Design review of a minibinder against KstR2

The target is the HTH-type transcriptional repressor KstR2 from Myroides.

Target sequence: METLILEKATHLFLSQGFKSITMDDIAAELSISKKTIYQHYASKPELIEKCLVYINDKFLKSLELVIAQNRPAVAEIIAAHNNMNEVFAVETSVCLYQLNKYYPKIAQKQKVIHKKKYVGIIERNLEKGIKEGVYRASLDVEFTARLHIASVVSIDDQDYFEPEEYTHMQLHALHLEHHIRSISTEKGLKQYLELKESIKNE

Starting binder sequence: MSEAGRLLSLLRRFVASFDPKKLKNFKKYFEKAAEILERQLREAEEKGDQEKIRAIEAEFRSALMSIYMNWMLLNN

Here is the predicted structure of the unmutated complex.
Amino acid sequence: METLILEKATHLFLSQGFKSITMDDIAAELSISKKTIYQHYASKPELIEKCLVYINDKFLKSLELVIAQNRPAVAEIIAAHNNMNEVFAVETSVCLYQLNKYYPKIAQKQKVIHKKKYVGIIERNLEKGIKEGVYRASLDVEFTARLHIASVVSIDDQDYFEPEEYTHMQLHALHLEHHIRSISTEKGLKQYLELKESIKNE
Amino acid sequence: MSEAGRLLSLLRRFVASFDPKKLKNFKKYFEKAAEILERQLREAEEKGDQEKIRAIEAEFRSALMSIYMNWMLLNN
């Protein structure tokens, strides 16, 4: 019951917005009483917080599915980068707008949780590539992962880049290539170049 | 309203909502990028260039992902 309420509430909030949808609307959609909802979620704000966590976890789960395919490390980081651009939905953007405007303390809590998760994903990719011999064994894995996350976000907040010179997608593609070339052994660089050529010919 | 027009409107609202002192260069970049992409979108729509329209939509989605990364994941 708790999970079913969460999934339905998330769908209604995403499609119609957090202010428009009442606890009565959710109860009606599930053919249950409002009392039943309050047995699981003490208030509309609590339910909204859980829905936002659920949306953010769903986004991370999509990335985890890419990783679970257990590709070689170089192919994995490329696929993860491409997946990030494909999975971001307009509905997630609506939730982020409403979260920022109406629930700033919840937004801050989510930032702390997700920062750790994203750094961890890069660290595991680096460790995997070191074991495969495609990334340099001399890498400081923690530093390299943190540098990647810090730079991929902050590159947009620099006055060195103009949109007339670099489209946003071009900028981040160049950043990903810079990262891969900086961490790779000769074996890893060869795999990367083969993957680039394969994508180009498709 | 087209999907690209909706994405543009959303991008502009998020960029406008940021504290200008914390993300000054980010805001400047995406305000200018939105102007360029809006012009390119109008031109592509007039020509019926669906491939270009989809490419512009991809740029807007990529920009919205950067908003997510900057705002939800890093303290900027």

All structures and changes in binding described here come from computation, not from measurement.

The first step is W71Q, in the binder's third helix, where Trp71 lies against the target's Leu96, Asn100 and Lys111 and hydrogen-bonds to Asn100. The variant is predicted to bind far worse, and it cannot be placed reliably on the target. Glutamine can still form hydrogen bonds, so the likely loss is the broad aromatic surface.

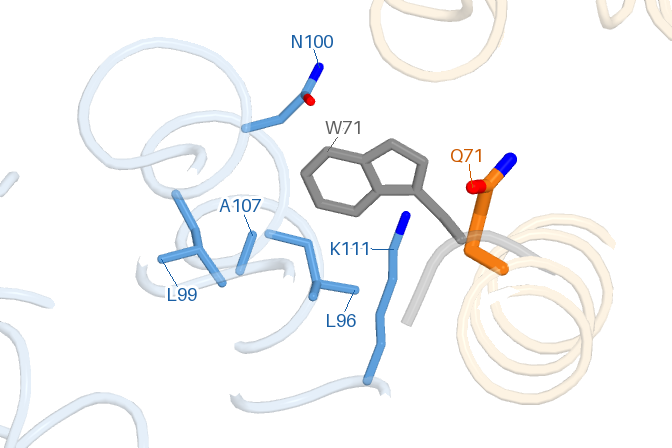
W71Q overlaid on the earlier pose, with the old side chain in gray, the new one in orange and target residues including Leu96, Asn100 and Lys111 in blue. Each close-up shows one of several predicted models, with close polar atoms joined by dashes; the text follows the consensus of the predictions, so the two can differ.

The next step pairs F14R with L74F. Phe14, in the first helix, touches target Ser93 and Tyr97, while Leu74, in the binder's tail, touches target Val153. The modelled interaction gets much weaker and no dependable pose emerges. Either mutation could be responsible.

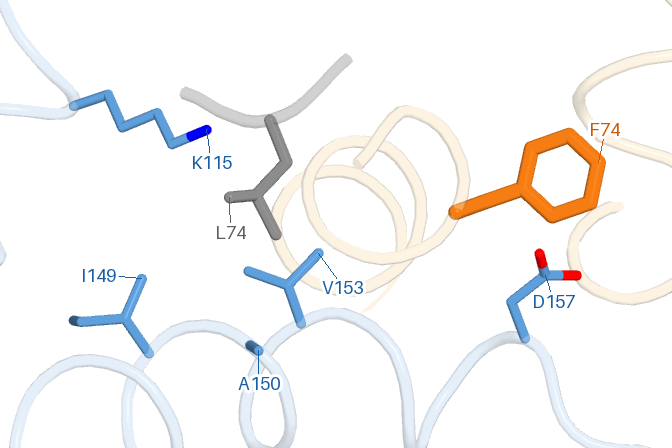
L74F overlaid on the earlier pose, near target Lys115, Ile149 and Val153.

L64R changes a third-helix leucine that only grazes target Ser93. Predicted binding is far worse, with the binder's position left uncertain. So faint a contact does not explain this, though a long, charged side chain may be hard to accommodate near target Phe59 and Phe88.

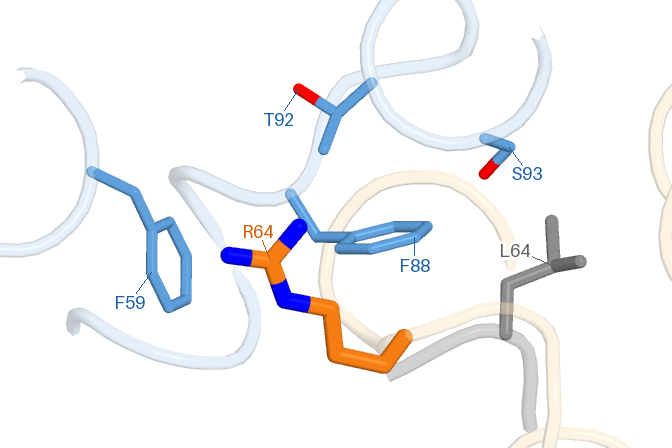
L64R superimposed on the earlier pose, with target Phe59, Phe88, Thr92 and Ser93.

A63L alters the neighboring alanine, which just reaches target His168. This design is predicted to bind better and replaces the start as the incumbent, the design that subsequent mutations build on. Leu63 rests against His168, and its larger nonpolar surface probably covers the ring more fully. Some second-helix contacts lapse, including that of binder Phe30 with the same histidine.

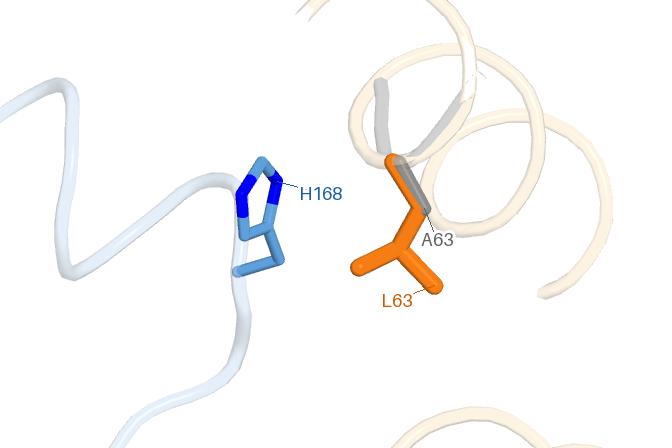
A63L beside target His168.

S62Q and N75Y come together. Ser62, in the third helix, sits against target His168 and hydrogen-bonds to it, and Asn75 in the tail brushes target Lys111. The modelled interaction becomes far weaker, without a trustworthy pose. Glutamine may be too long for the serine's place, but the pairing leaves the cause open.

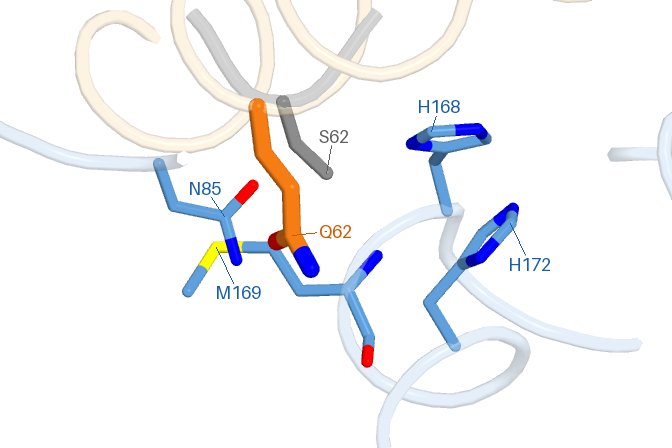
S62Q overlaid on the earlier pose, among target Asn85, His168, Met169 and His172.

F26Y adds a hydroxyl to a second-helix ring that leans on target Asp156. The variant is predicted to bind much worse than the incumbent. Tyr26 still meets Asp156 and also reaches target Asp157, so the contacts do not account for the drop.

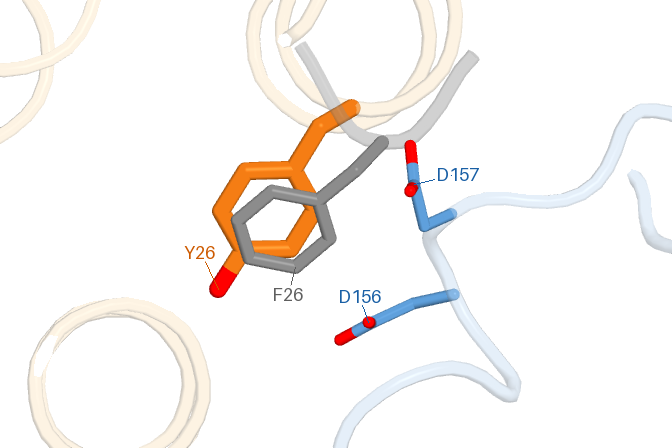
F26Y next to target Asp156 and Asp157.

N70S shortens a third-helix residue that rests on target Val153. The modelled interaction weakens sharply, and the binder has no well-defined placement. Serine plausibly lacks the reach that asparagine has across this part of the interface.

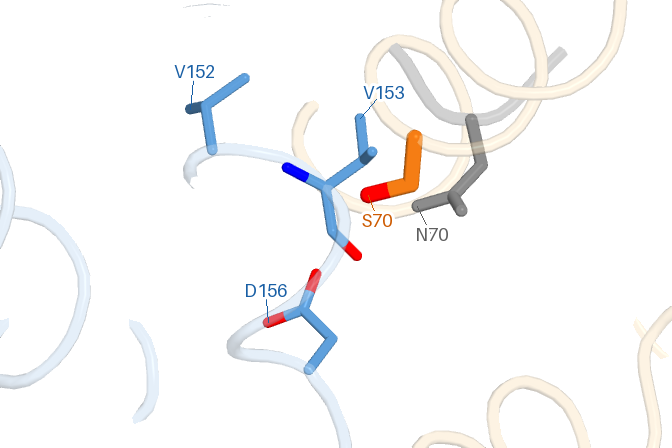
N70S set on the earlier pose, with target Val152, Val153 and Asp156.

F14A removes a first-helix ring that, in the incumbent, contacts target Leu96 and Tyr97. The result is predicted to bind better, and the mutation is carried forward with A63L. Ala14 now touches target Val94, as does binder Arg13, which also hydrogen-bonds to the backbone of target Ser15. Binder Arg6 gains a salt bridge to target Glu91, while binder Leu7 and Tyr68 lose contacts with target Val90 and His114, respectively. The small side chain seems to let the first helix settle differently against the target.

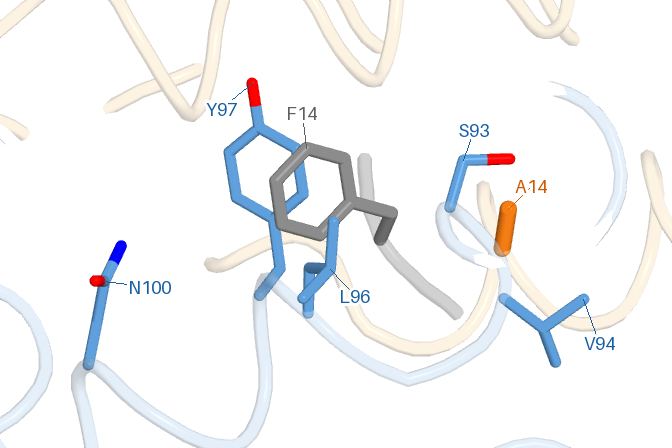
F14A with target Val94, Leu96 and Tyr97.

S62Q is next combined with I67Q. Binder Ser62 has its hydrogen bond to target His168, and Ile67, further along the third helix, lies on target Ser93 and Tyr97. Binding is predicted to be far worse, and no reliable complex results. Crowding at position 62 and lost nonpolar contact at 67 are both plausible, and this step cannot separate them.

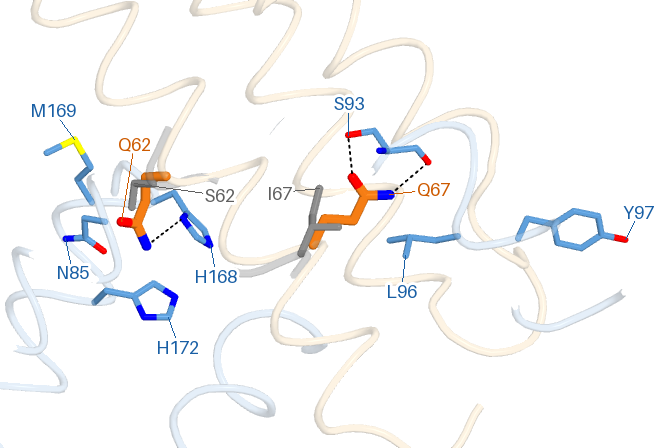
S62Q and I67Q with target residues including Ser93, Tyr97 and His168.

S62I changes that serine alone, removing the hydroxyl that bonds to target His168. The modelled interaction gets much weaker, leaving the pose unresolved. Every variant with a larger residue here fares badly, which suggests that the site suits a small polar side chain.

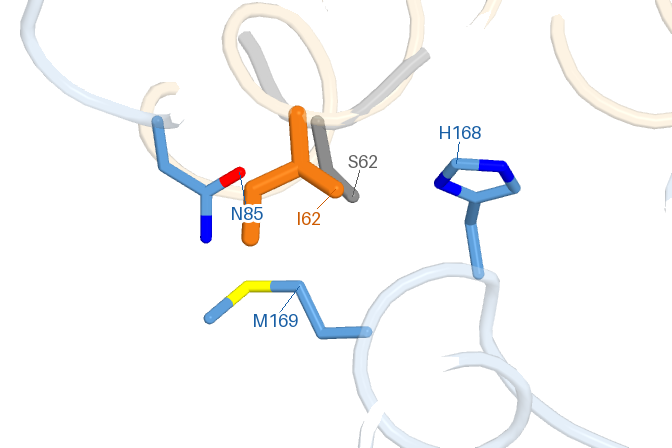
S62I overlaid on the earlier pose, near target Asn85, His168 and Met169.

A58F and Y68L both fall in the third helix. Ala58 touches target Met169, while Tyr68 hydrogen-bonds to target Asn56 and nestles against Phe59, Ala89 and Leu96. The pair is predicted to bind worse. Phe58 keeps Met169 and adds target Asn85, but of the tyrosine's partners Leu68 retains only Ala89. Those losses offer a likely explanation, although neither mutation is tested alone.

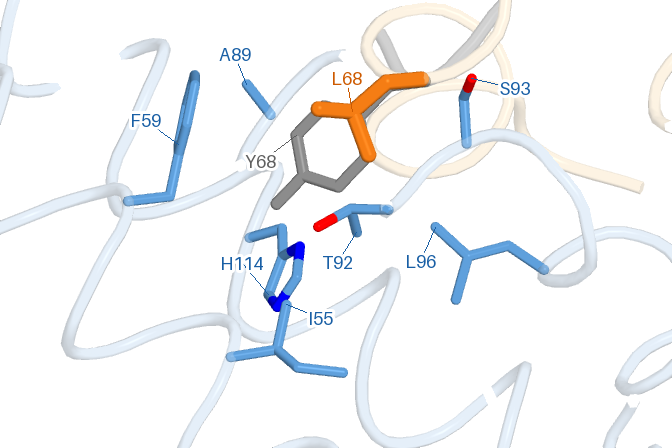
Y68L amid target residues including Phe59, Ala89 and Leu96.

L10M is tried with N70W. Leu10, in the first helix, contacts target Val94, and binder Asn70 at this stage hydrogen-bonds to target Tyr97 and the backbone of Val153. The modelled interaction is far weaker, with no credible placement. Tryptophan may be too bulky for the asparagine's polar niche, but the methionine could also contribute.

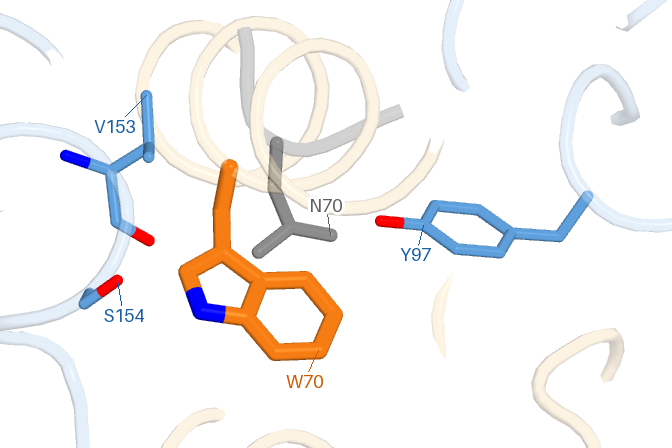
N70W superimposed on the earlier pose, with target Tyr97, Val153 and Ser154.

S17Q and L74G alter residues in only light contact: first-helix Ser17 with target Val94, Tyr97 and Gln98, and Leu74 with target Lys111 and Val153. This variant is predicted to bind far better and becomes the incumbent. Gln17 lies against target Gln98 and hydrogen-bonds to it, while Gly74 stays marginal. Binder Asn70 trades its bond to the target's Val153 backbone for one to Asp156, and the backbone of binder Leu64 bonds to target Ser93. Glutamine's reach may help, as may glycine's flexibility at the helix end, but the gain belongs to the pair.

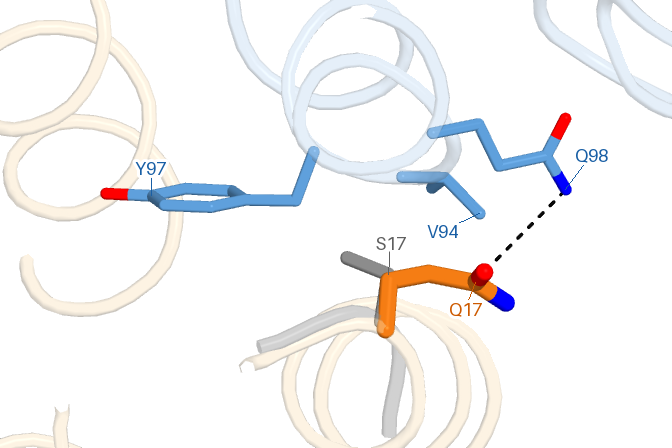
S17Q facing target Val94, Tyr97 and Gln98.

K28N replaces a second-helix lysine that rests on target Gln158. Predicted binding is about the same, so the incumbent stays. Asn28 hardly reaches Gln158, which suggests that this contact contributes little.

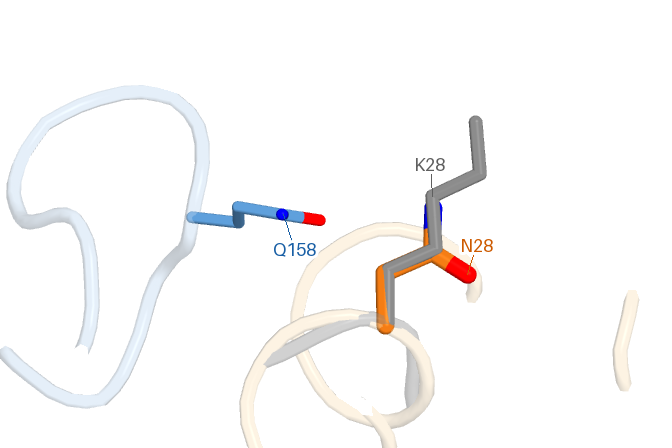
K28N beside target Gln158.

K32R is paired with W71F. Lys32, in the second helix, touches target Pro163 and forms a salt bridge with Glu164. Binder Trp71 sits among target Leu52, Leu96, Tyr97, Leu99, Ala107 and Lys111, and its side chain hydrogen-bonds to Asn100 and the Leu96 backbone. The modelled interaction is essentially unchanged, and neither mutation is kept. Arg32 preserves the salt bridge, while Phe71 keeps much of the packing without those side-chain bonds. Set beside W71Q, this suggests that aromatic bulk matters more here than hydrogen bonding.

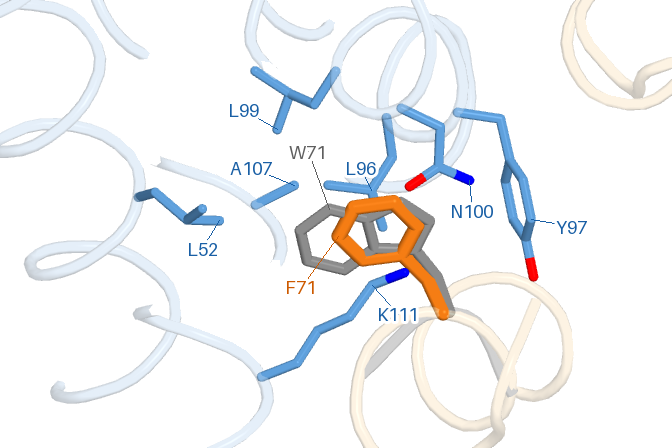
W71F surrounded by target residues including Leu96, Tyr97, Leu99, Asn100 and Lys111.

N25T comes with L73F. Second-helix Asn25 hydrogen-bonds to target Asp159, and third-helix Leu73 contacts target Lys115, Tyr118, Ile149 and Val153. The variant is predicted to bind about as well as the incumbent, which is retained. Thr25 bonds to target Asp157 and, backbone to backbone, to Gln158. Phe73 exchanges target Ile149 and Val153 for Phe59 and His114, so gains and losses may roughly cancel.

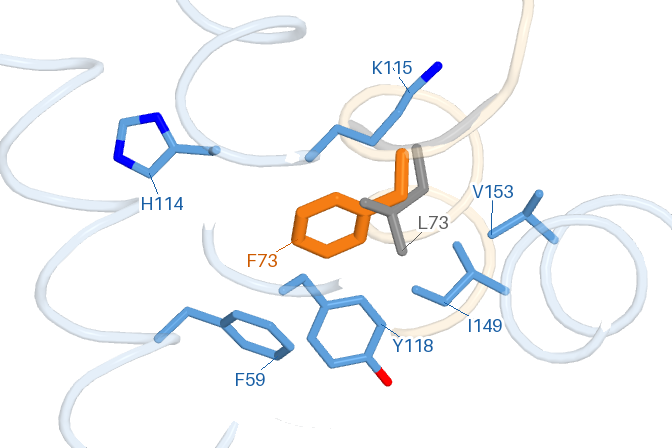
L73F with target Phe59, His114, Lys115, Tyr118, Ile149 and Val153.

The best design of the series carries F14A, S17Q, A63L and L74G, and is predicted to bind far better than the start.

Final sequence: MSEAGRLLSLLRRAVAQFDPKKLKNFKKYFEKAAEILERQLREAEEKGDQEKIRAIEAEFRSLLMSIYMNWMLGNN

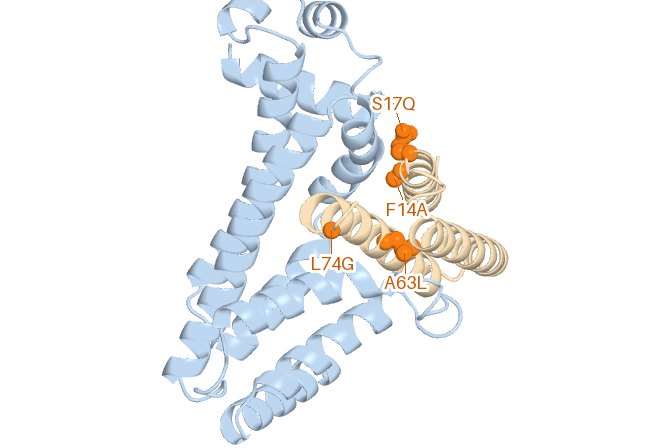
The whole final complex, with the target in pale blue, the binder in pale orange and the side chains that differ from the start as orange spheres.

Against KstR2, the predictions favor a binder anchored by its third helix. They favor an aromatic residue at 71 against target Leu96 and Lys111, and a small serine at 62 with leucine at 63 around target His168. Leucine at 64 and asparagine at 70 are worth keeping, as are Ile67 and Tyr68, though the evidence for those last two comes from paired mutations. In the first helix, the preference is for alanine at 14 beside target Val94, and for glutamine at 17 reaching target Gln98, the latter in combination with glycine at 74 in the tail. Binder positions 25, 28, 32 and 73 appear tolerant of the substitutions tried. The predictions argue against enlarging 62, putting arginine at 64, shortening 70, replacing the ring at 71 with a polar side chain, or adding a hydroxyl to the binder's Phe26.